# Designing a minibinder for a nucleoside 2-deoxyribosyltransferase

The target, a nucleoside 2-deoxyribosyltransferase from Pseudomonadota: MKLYLAGPDVFRPDVRQWAEGVRALCRRQGHQALIPLDGMETTAAGIYNNNLKLIGEADAVLANLNPFRGSEPDSGTCVEIGYALALGKPVIGYADDLRPMRERLGASAQSRDAAGWRVENFGLALNLMLAVPVRLEQGGIEAALRVLGEPSRQSAPA

The starting binder, 94 residues long: GLEKELKNITKEEFKKLLEILEKEIKESDDLEFLREFQKILLKAFKRLLDKYGFDKELYIRLSYAVRSVVMKDGENEEVQKETKKIKKKAKKQQ

Co-folded model of the target and the binder:
């Protein structure tokens, strides 16, 4: 399968080593990694358009949904997930901590975060716009790869 | 000079230059140097395309290096023009 690898990993200090590793991992399991960094793009618009093109070419998206620059997943990754879902692409997200959002954020008895904002109480690990349509696996990219090709148990009926 | 070296560049020489850029990306805060050095490598890679055809591994490796410089330096019109030329040539050879 062609797999678009979404996530903040493109900002890693060791990004080249990371990319080589995940490409090899995907190849060992009979897949082709589509990594956002593979195009020779040097403008914000070029990067944006190339990422959408790669998602369109992909058979599935594997998304790193670990917190990035705060308590929420990378915003660019969330946009890419929305685009992939609109194209009917399956999306498997992975994160180290998939406890219910209230526990993960340390919400008060009134379901409020430290800043006093309401926290969702649906028992979901992430904002419902991600957690409802995206299959979530605890662990790294290997956890997502293990369930790739399995019938989704969280998919909404068509 | 430099133009003569670029015209006759081998894959092995290109790999050595690319290794230098990759090291400087990690170690240097001299944005002008990084900007100019990546342009040299972009021009050199176009010569490799003409001489030896498309090398996917070097293309991807160069793409990562160029993206890393852009992340530090910001967008640059000359770099954008050079990368467009490379993408066009690479597409014709695939």
């Amino acid at each position: 399968m062609k797999l678009y690898l979404a996530g903040p990993d493109v900002f890693r200090p060791d990004v080249r080593q990371w990319a080589e590793g995940v490409r090899a991992l995907c190849r060992r399991q009979g897949h082709q990694a589509l990594i956002p960094l593979d195009g020779m793009e040097t403008t914000a618009a070029g990067i944006y358009n190339n990422n959408l093109k790669l998602i369109g070419e992909a058979d599935a998206v594997l998304a790193n949904l670990n917190p990035f620059r705060g308590s929420e997943p990378d915003s660019g990754t969330c946009v890419e997930i929305g685009y992939a879902l609109a194209l009917g692409k399956p999306v498997i997200g992975y994160a180290d901590d998939l406890r219910p959002m209230r526990e993960r954020l340390g919400a008060s008895a009134q379901s409020r975060d430290a800043a006093g904002w309401r926290v969702e109480n649906f028992g979901l690990a992430l904002n419902l716009m991600l957690a409802v349509p995206v299959r979530l696996e605890q662990g790294g990219i290997e956890a997502a790869l293990r369930v790739l090709g399995e019938p989704s148990r969280q998919s909404a009926p068509a | 000079g430099l133009e003569k070296e670029l015209k006759n560049i081998t894959k092995e020489e290109f790999k050595k230059l690319l290794e230098i850029l990759e090291k400087e990306i990690k170690e240097s805060d001299d944005l002008e140097f990084l900007r100019e050095f990546q342009k040299i490598l972009l021009k050199a890679f176009k010569r490799l395309l003409d001489k030896y055809g498309f090398d996917k591994e070097l293309y991807i490796r160069l793409s990562y290096a160029v993206r890393s410089v852009v992340m530090k330096d910001g967008e640059n019109e000359e770099v954008q023009k050079e990368t467009k030329k490379i993408k066009k040539k690479a597409k014709k050879q695939q």

The site on the target centers on a loop, P36 to T43, along with loop residue P13 and the helical residues F11, V15, R16, A19, R23, A44 and I47. The binder faces it mainly with helices 4 and 5 and the loop between them. All structures and binding effects here are computed, not measured in a laboratory.

Each mutant is made from, and compared with, the best design so far, called the working design. Changes always refer to binder residues.

1. K87, in helix 5, lies against target M40 and forms a salt bridge with target E41. What does K87A do? Predicted affinity decreases sharply, and the mutant has no reliable docked position. Alanine has neither the charge to pair with E41 nor lysine's long carbon stem to cover M40, and either loss could matter.

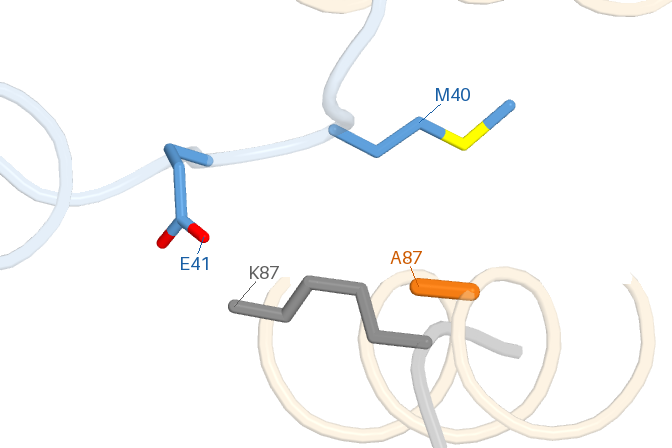
K87A beside target M40 and E41, with the old side chain gray, the new one orange and target residues blue. These views use one predicted model apiece and draw its polar contacts as dashes; the text goes by what most predictions agree on, which may be fewer bonds.

2. E22, in helix 2, pairs with target R16, and V70, in helix 4, touches target T42. Loop residue E75 rests on target T43 and hydrogen-bonds to the A44 backbone. How does E22L/V70F/E75P fare? The modelled interaction gets much weaker, and its geometry is uncertain. Removing both carboxylates probably costs their polar bonds, though a bulky ring or a loop-stiffening proline could also be responsible.

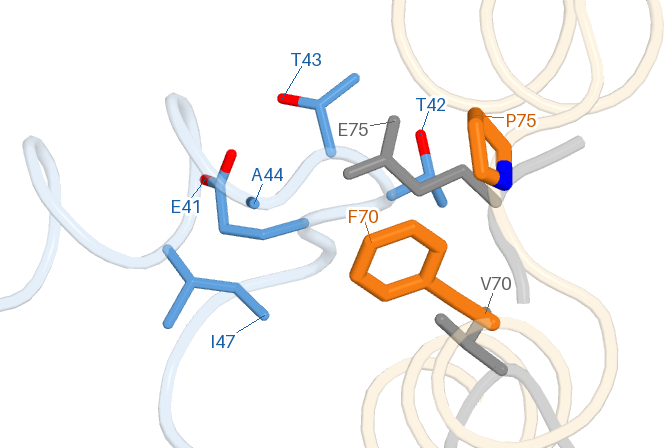
V70F and E75P with target residues E41 to A44 and I47.

3. K26, in helix 2, grazes target Q17. R67, in helix 4, hydrogen-bonds to the target's P36 backbone and lies along L37 and I47, while K87 meets target M40 and E41. What follows from K26E/R67I/K87L? The set is predicted to be very harmful, leaving no dependable model of the complex. Isoleucine and leucine cannot make the polar bonds of R67 and K87, a plausible cause, although no change is tested alone.

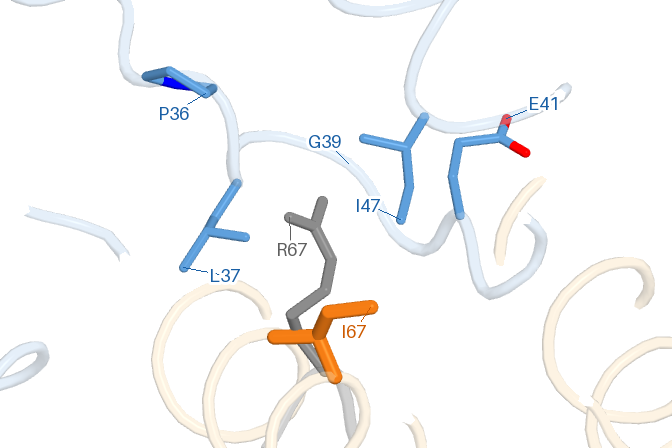
R67I near target P36, L37 and I47.

4. In helix 4, R61 touches target R16 despite their like charges. Y64 lies against target R16, A19 and L37 and hydrogen-bonds to R23 and D38, and R67 bonds to the target's P36 backbone. What is expected of R61Y/Y64N/R67I? Predicted affinity falls steeply, and the binder cannot be placed with confidence. Any relief of repulsion at position 61 is presumably outweighed by losing the tyrosine ring, the arginine's backbone bond, or both.

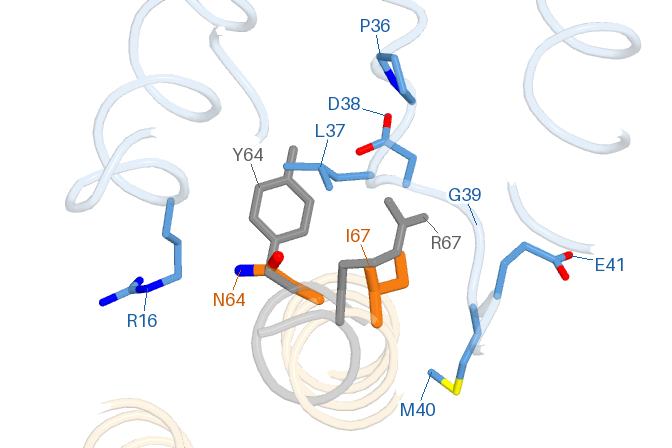
Y64N and R67I laid onto the earlier design's pose, near target R16 and P36 to E41.

5. Loop residue E75 touches target T43 and bonds to the A44 backbone. What happens with E75V alone? The modelled interaction gets weaker, with no trustworthy binding arrangement. Valine's side chain cannot accept a hydrogen bond, which suggests that this spot needs more than nonpolar contact.

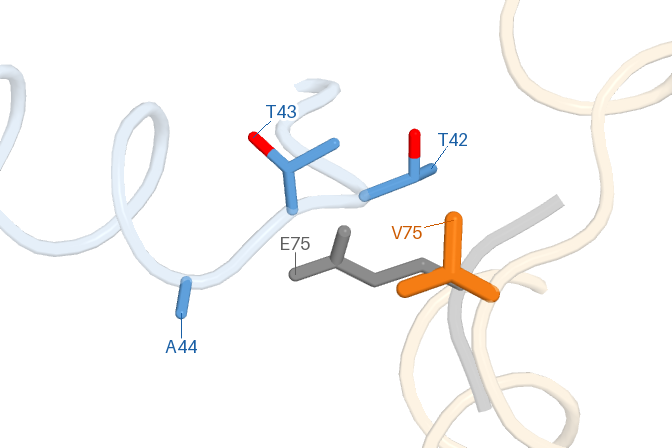
E75V beside target T42, T43 and A44.

6. I60, in helix 4, only brushes target R23 and D38. Where does I60R lead? Predicted affinity increases, and this mutant becomes the working design. The arginine forms a salt bridge with D38 and lies against R23. The new charge pair and added contact apparently outweigh having two positive groups close together.

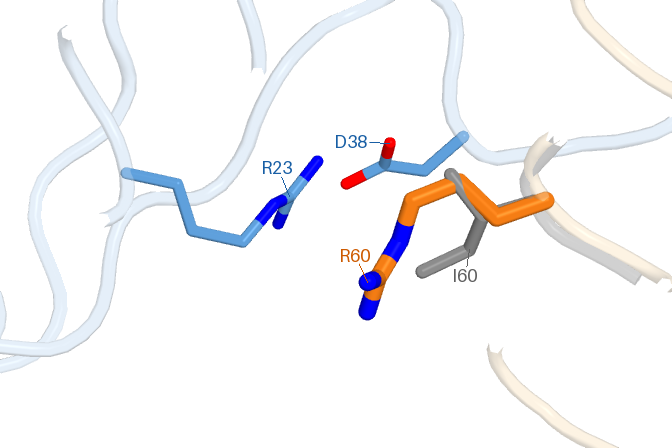
I60R with target R23 and D38.

7. V70, in helix 4, sits against target T42. What is the effect of V70L? The change is predicted to be helpful and is carried forward. Leucine has the same partner, so the gain may come from its longer side chain fitting more snugly against the threonine.

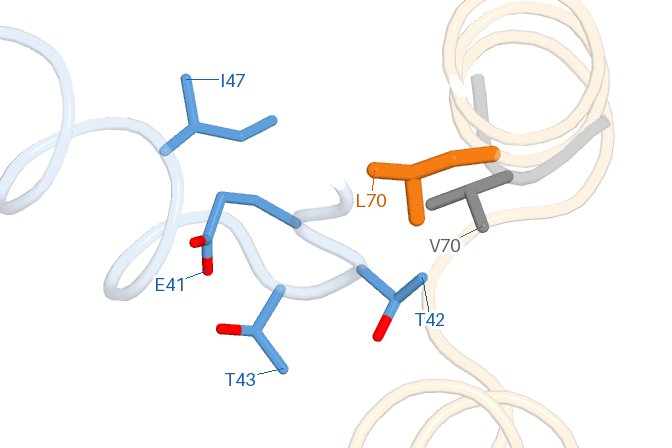
V70L near target E41, T42, T43 and I47.

8. F45, in helix 3, has no consistent contact with the target, and Q80, in helix 5, touches target T43. How does F45L/Q80I compare? The modelled interaction gets stronger, and both changes are kept. L45 just reaches target M40, and I80 stays on T43, whose methyl group may suit a nonpolar neighbor. Elsewhere, binder R60 settles against target D38, and binder S63 gains a hydrogen bond to the target's L37 backbone. The pair may seat the binder better, but their contributions cannot be separated.

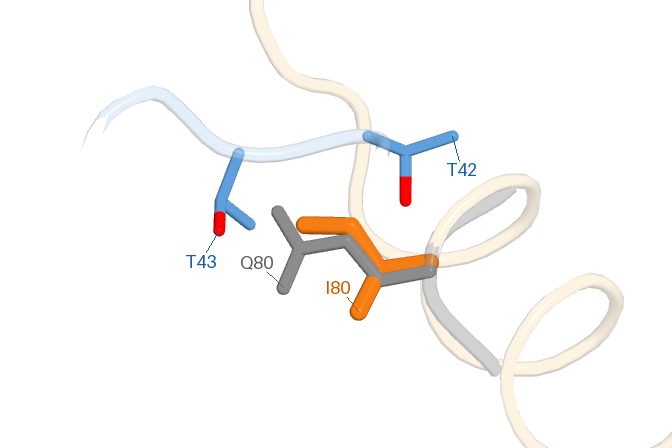
Q80I beside target T42 and T43.

9. Y64 spans target R16, A19, R23, L37 and D38. In helix 5, V79 touches target T42, and K87 meets M40 and E41. What comes of Y64L/V79T/K87V? Predicted affinity decreases greatly. L64 touches target V15, R16 and L37, T79 stays on T42, and V87 stays on M40. However, the hydrogen bonds to R23 and D38 and the salt bridge to E41 are gone, as is the bond from binder S63 to target L37. Nonpolar contact seems a poor substitute for these polar links.

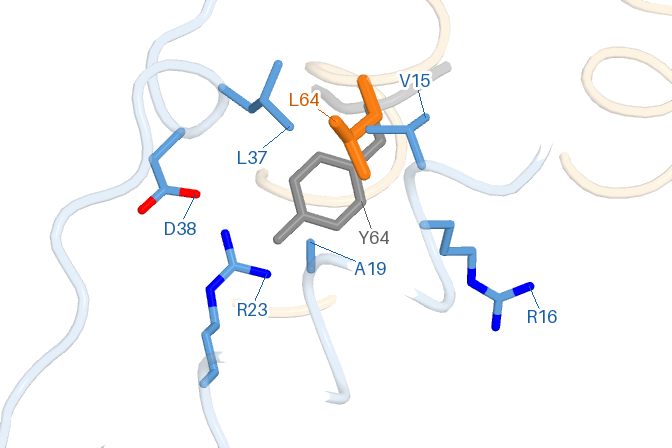
Y64L among target V15, R16, A19, R23, L37 and D38.

10. M71, in helix 4, makes light contact with target F11 and I47. What does M71V do? It is predicted to be harmful. Valine has no lasting contact with the target, probably because it is too short to reach the nonpolar patch that flexible methionine finds.

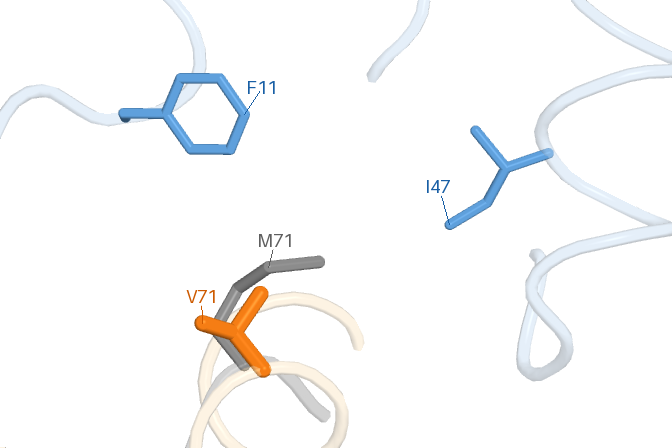
M71V with target F11 and I47.

11. L62, in helix 4, rests against target M40. How does the binder respond to L62W? The modelled interaction becomes far weaker, and no convincing complex emerges. Tryptophan is also hydrophobic, but its rigid double ring probably overfills the space beside M40.

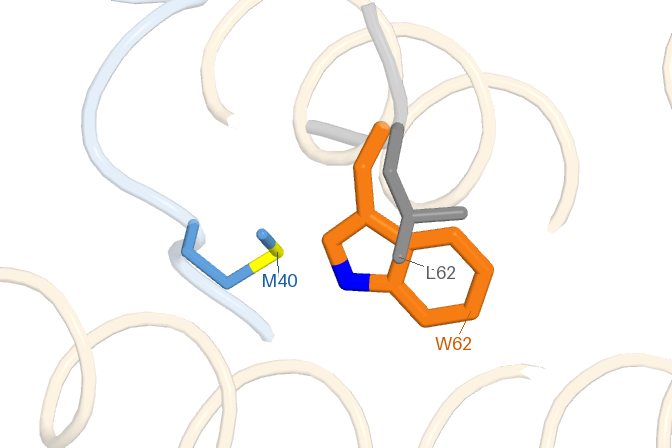
L62W laid onto the earlier design's pose, beside target M40.

12. Y64 covers target R16, A19 and L37 and hydrogen-bonds to R23 and D38. What about Y64K alone? Predicted affinity drops sharply, and the binder's placement is uncertain. Lysine could in principle pair with D38, but it lacks the ring and brings positive charge near R16 and R23. As with asparagine and leucine, the likely shortcoming is that it cannot supply both a broad flat surface and a hydroxyl.

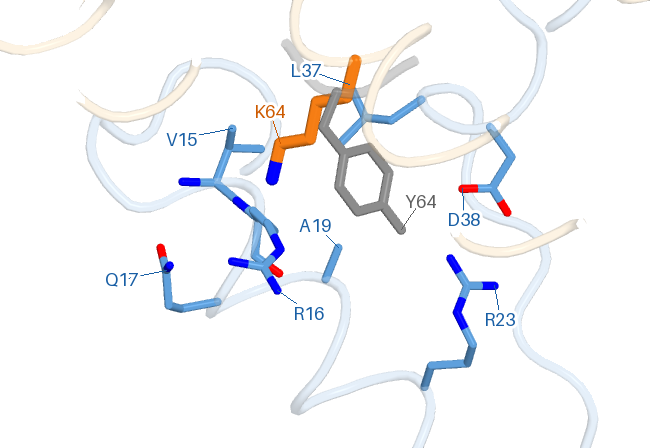
Y64K laid onto the earlier design's pose, near target R16, A19, R23, L37 and D38.

13. E75 still contacts target T43 and the A44 backbone. How does E75L turn out? It is predicted to be very harmful, and the docking is unreliable. Leucine is closer to glutamate in size than valine is, so the missing hydrogen-bond acceptor looks like the common problem.

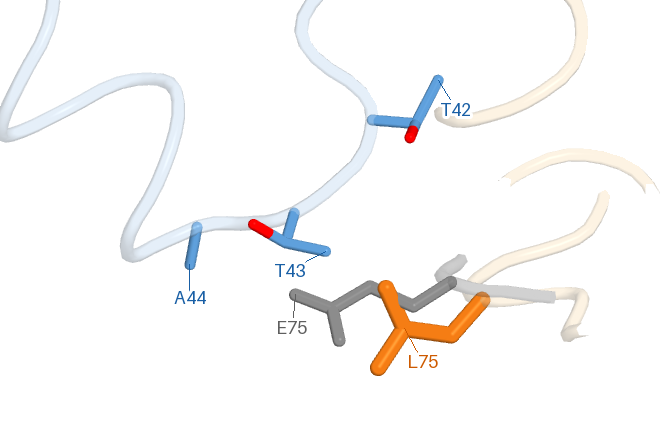
E75L beside target T42, T43 and A44.

14. S68, in helix 4, is only just in contact with target V15. What results from S68F? The modelled interaction gets weaker. The ring makes fuller contact with V15, but binder S63 loses its bond to the target's L37 backbone. The extra bulk may nudge helix 4 out of its preferred position.

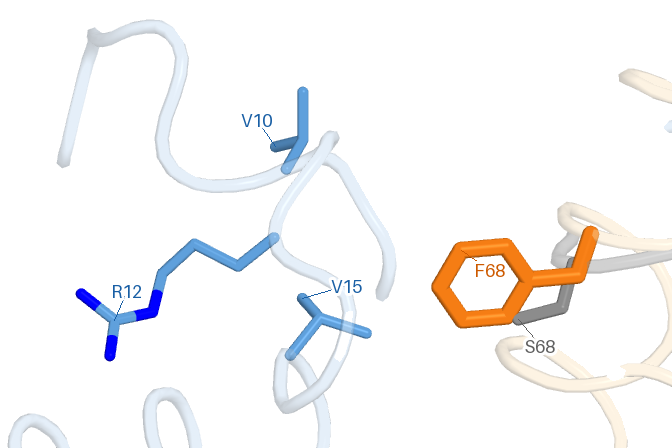
S68F near target V10, R12 and V15.

15. S63, in helix 4, bonds to the target's L37 backbone and nestles against D38 and M40. What is the outcome of S63K? Predicted affinity decreases by a wide margin, with no well-defined binding mode. Although D38 offers an opposite charge, there is probably too little room for lysine this close to the target loop.

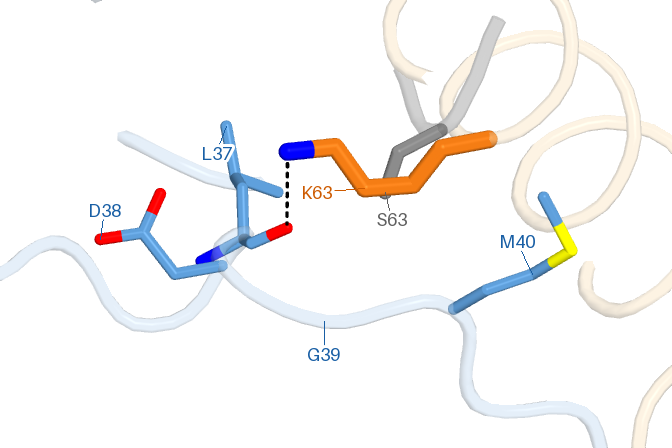
S63K with target L37, D38, G39 and M40.

16. Y59 and V66, in helix 4, both touch target M40. T83, in helix 5, touches target M40 and T42 and hydrogen-bonds to T42. How does Y59F/V66T/T83S perform? The modelled interaction strengthens, and all three changes enter the working design. F59 contacts target G39 as well as M40, T66 remains on M40, and S83 leaves M40 but keeps the bond to T42. These conservative changes may refine the fit around the loop, though none can be credited individually.

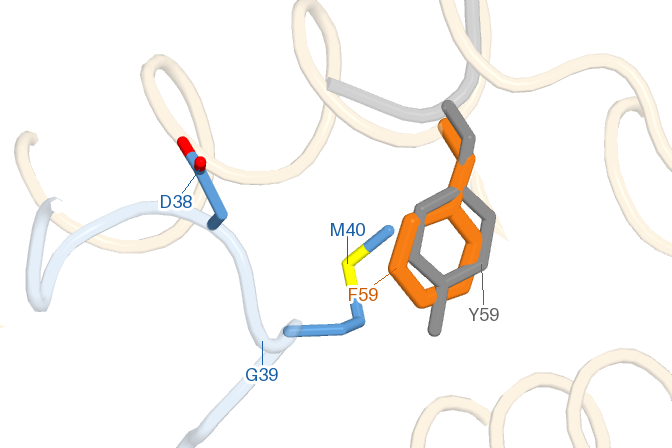
Y59F near target D38, G39 and M40.

17. K4, in helix 1, makes no regular contact with the target. What does reversing its charge with K4E do? The change is predicted to be harmless but brings no gain, so it is not kept. E4 also stays clear of the target, which likely explains the indifference.

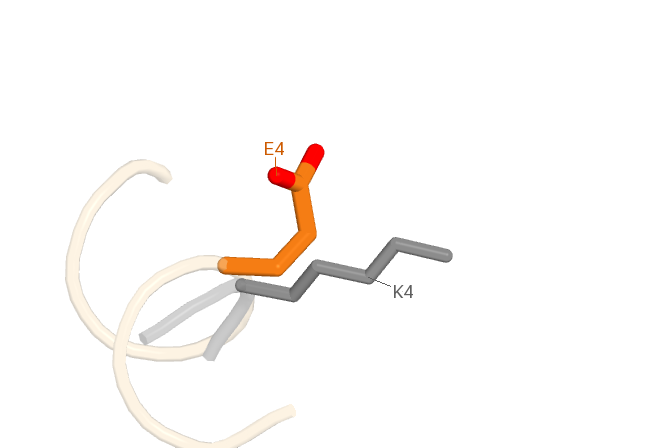
K4E, with no target residue close enough to be drawn.

18. F37, in helix 3, and V69, in helix 4, lack stable target contacts, while V79 touches target T42. What happens with F37I/V69L/V79I? Predicted affinity is about the same, and the working design stands. Binder I37 and L69 remain off the interface, I79 stays on T42, and binder S63 shifts its backbone bond from target L37 to D38. Exchanging similar nonpolar residues seems to leave the fit largely intact.

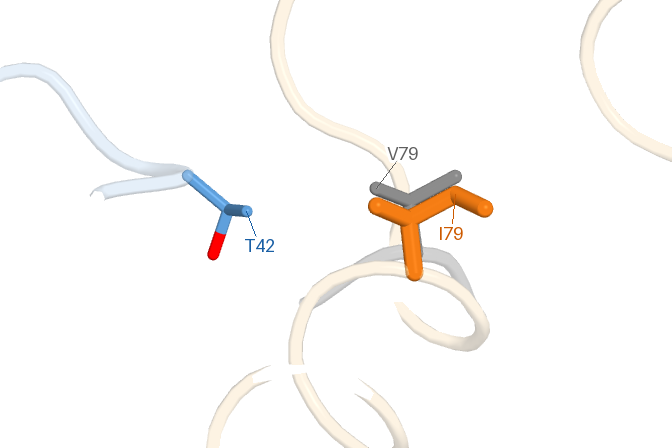
V79I beside target T42.

The best design is mutant 16, which carries F45L/Y59F/I60R/V66T/V70L/Q80I/T83S. Its predicted affinity is far higher than that of the starting binder, and its interface is modelled with confidence.

Its sequence: GLEKELKNITKEEFKKLLEILEKEIKESDDLEFLREFQKILLKALKRLLDKYGFDKELFRRLSYATRSVLMKDGENEEVIKESKKIKKKAKKQQ

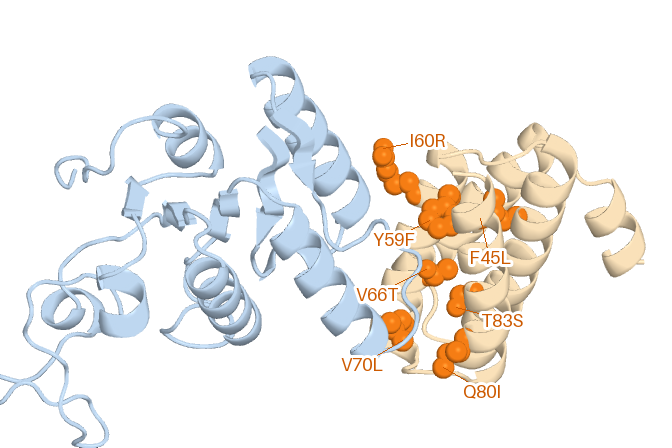
The final complex, with the target pale blue, the binder pale orange and the side chains that differ from the start as orange spheres.

The predictions favor a binder that follows the target's P36 to T43 loop closely and satisfies its polar groups. That means tyrosine at binder position 64 and arginine at 60 for target R23 and D38, a small serine at 63 against the loop backbone, glutamate at 75 for the A44 backbone, and lysine at 87 for M40 and E41. Binder E22 and R67, which bond to target R16 and the P36 backbone, also look worth keeping, though they are changed only in combinations.

Around these bonds, the models prefer well-fitted nonpolar side chains: leucine at 62 on target M40, leucine at 70 on T42, and a long methionine at 71 reaching F11. Phenylalanine at 59, threonine at 66, isoleucine at 80 and a hydroxyl at 83 complete the cover of the loop, with support only from grouped changes. The predictions argue against trading the polar anchors for hydrophobic residues, shortening position 71, or adding bulk at 62, 63 or 68.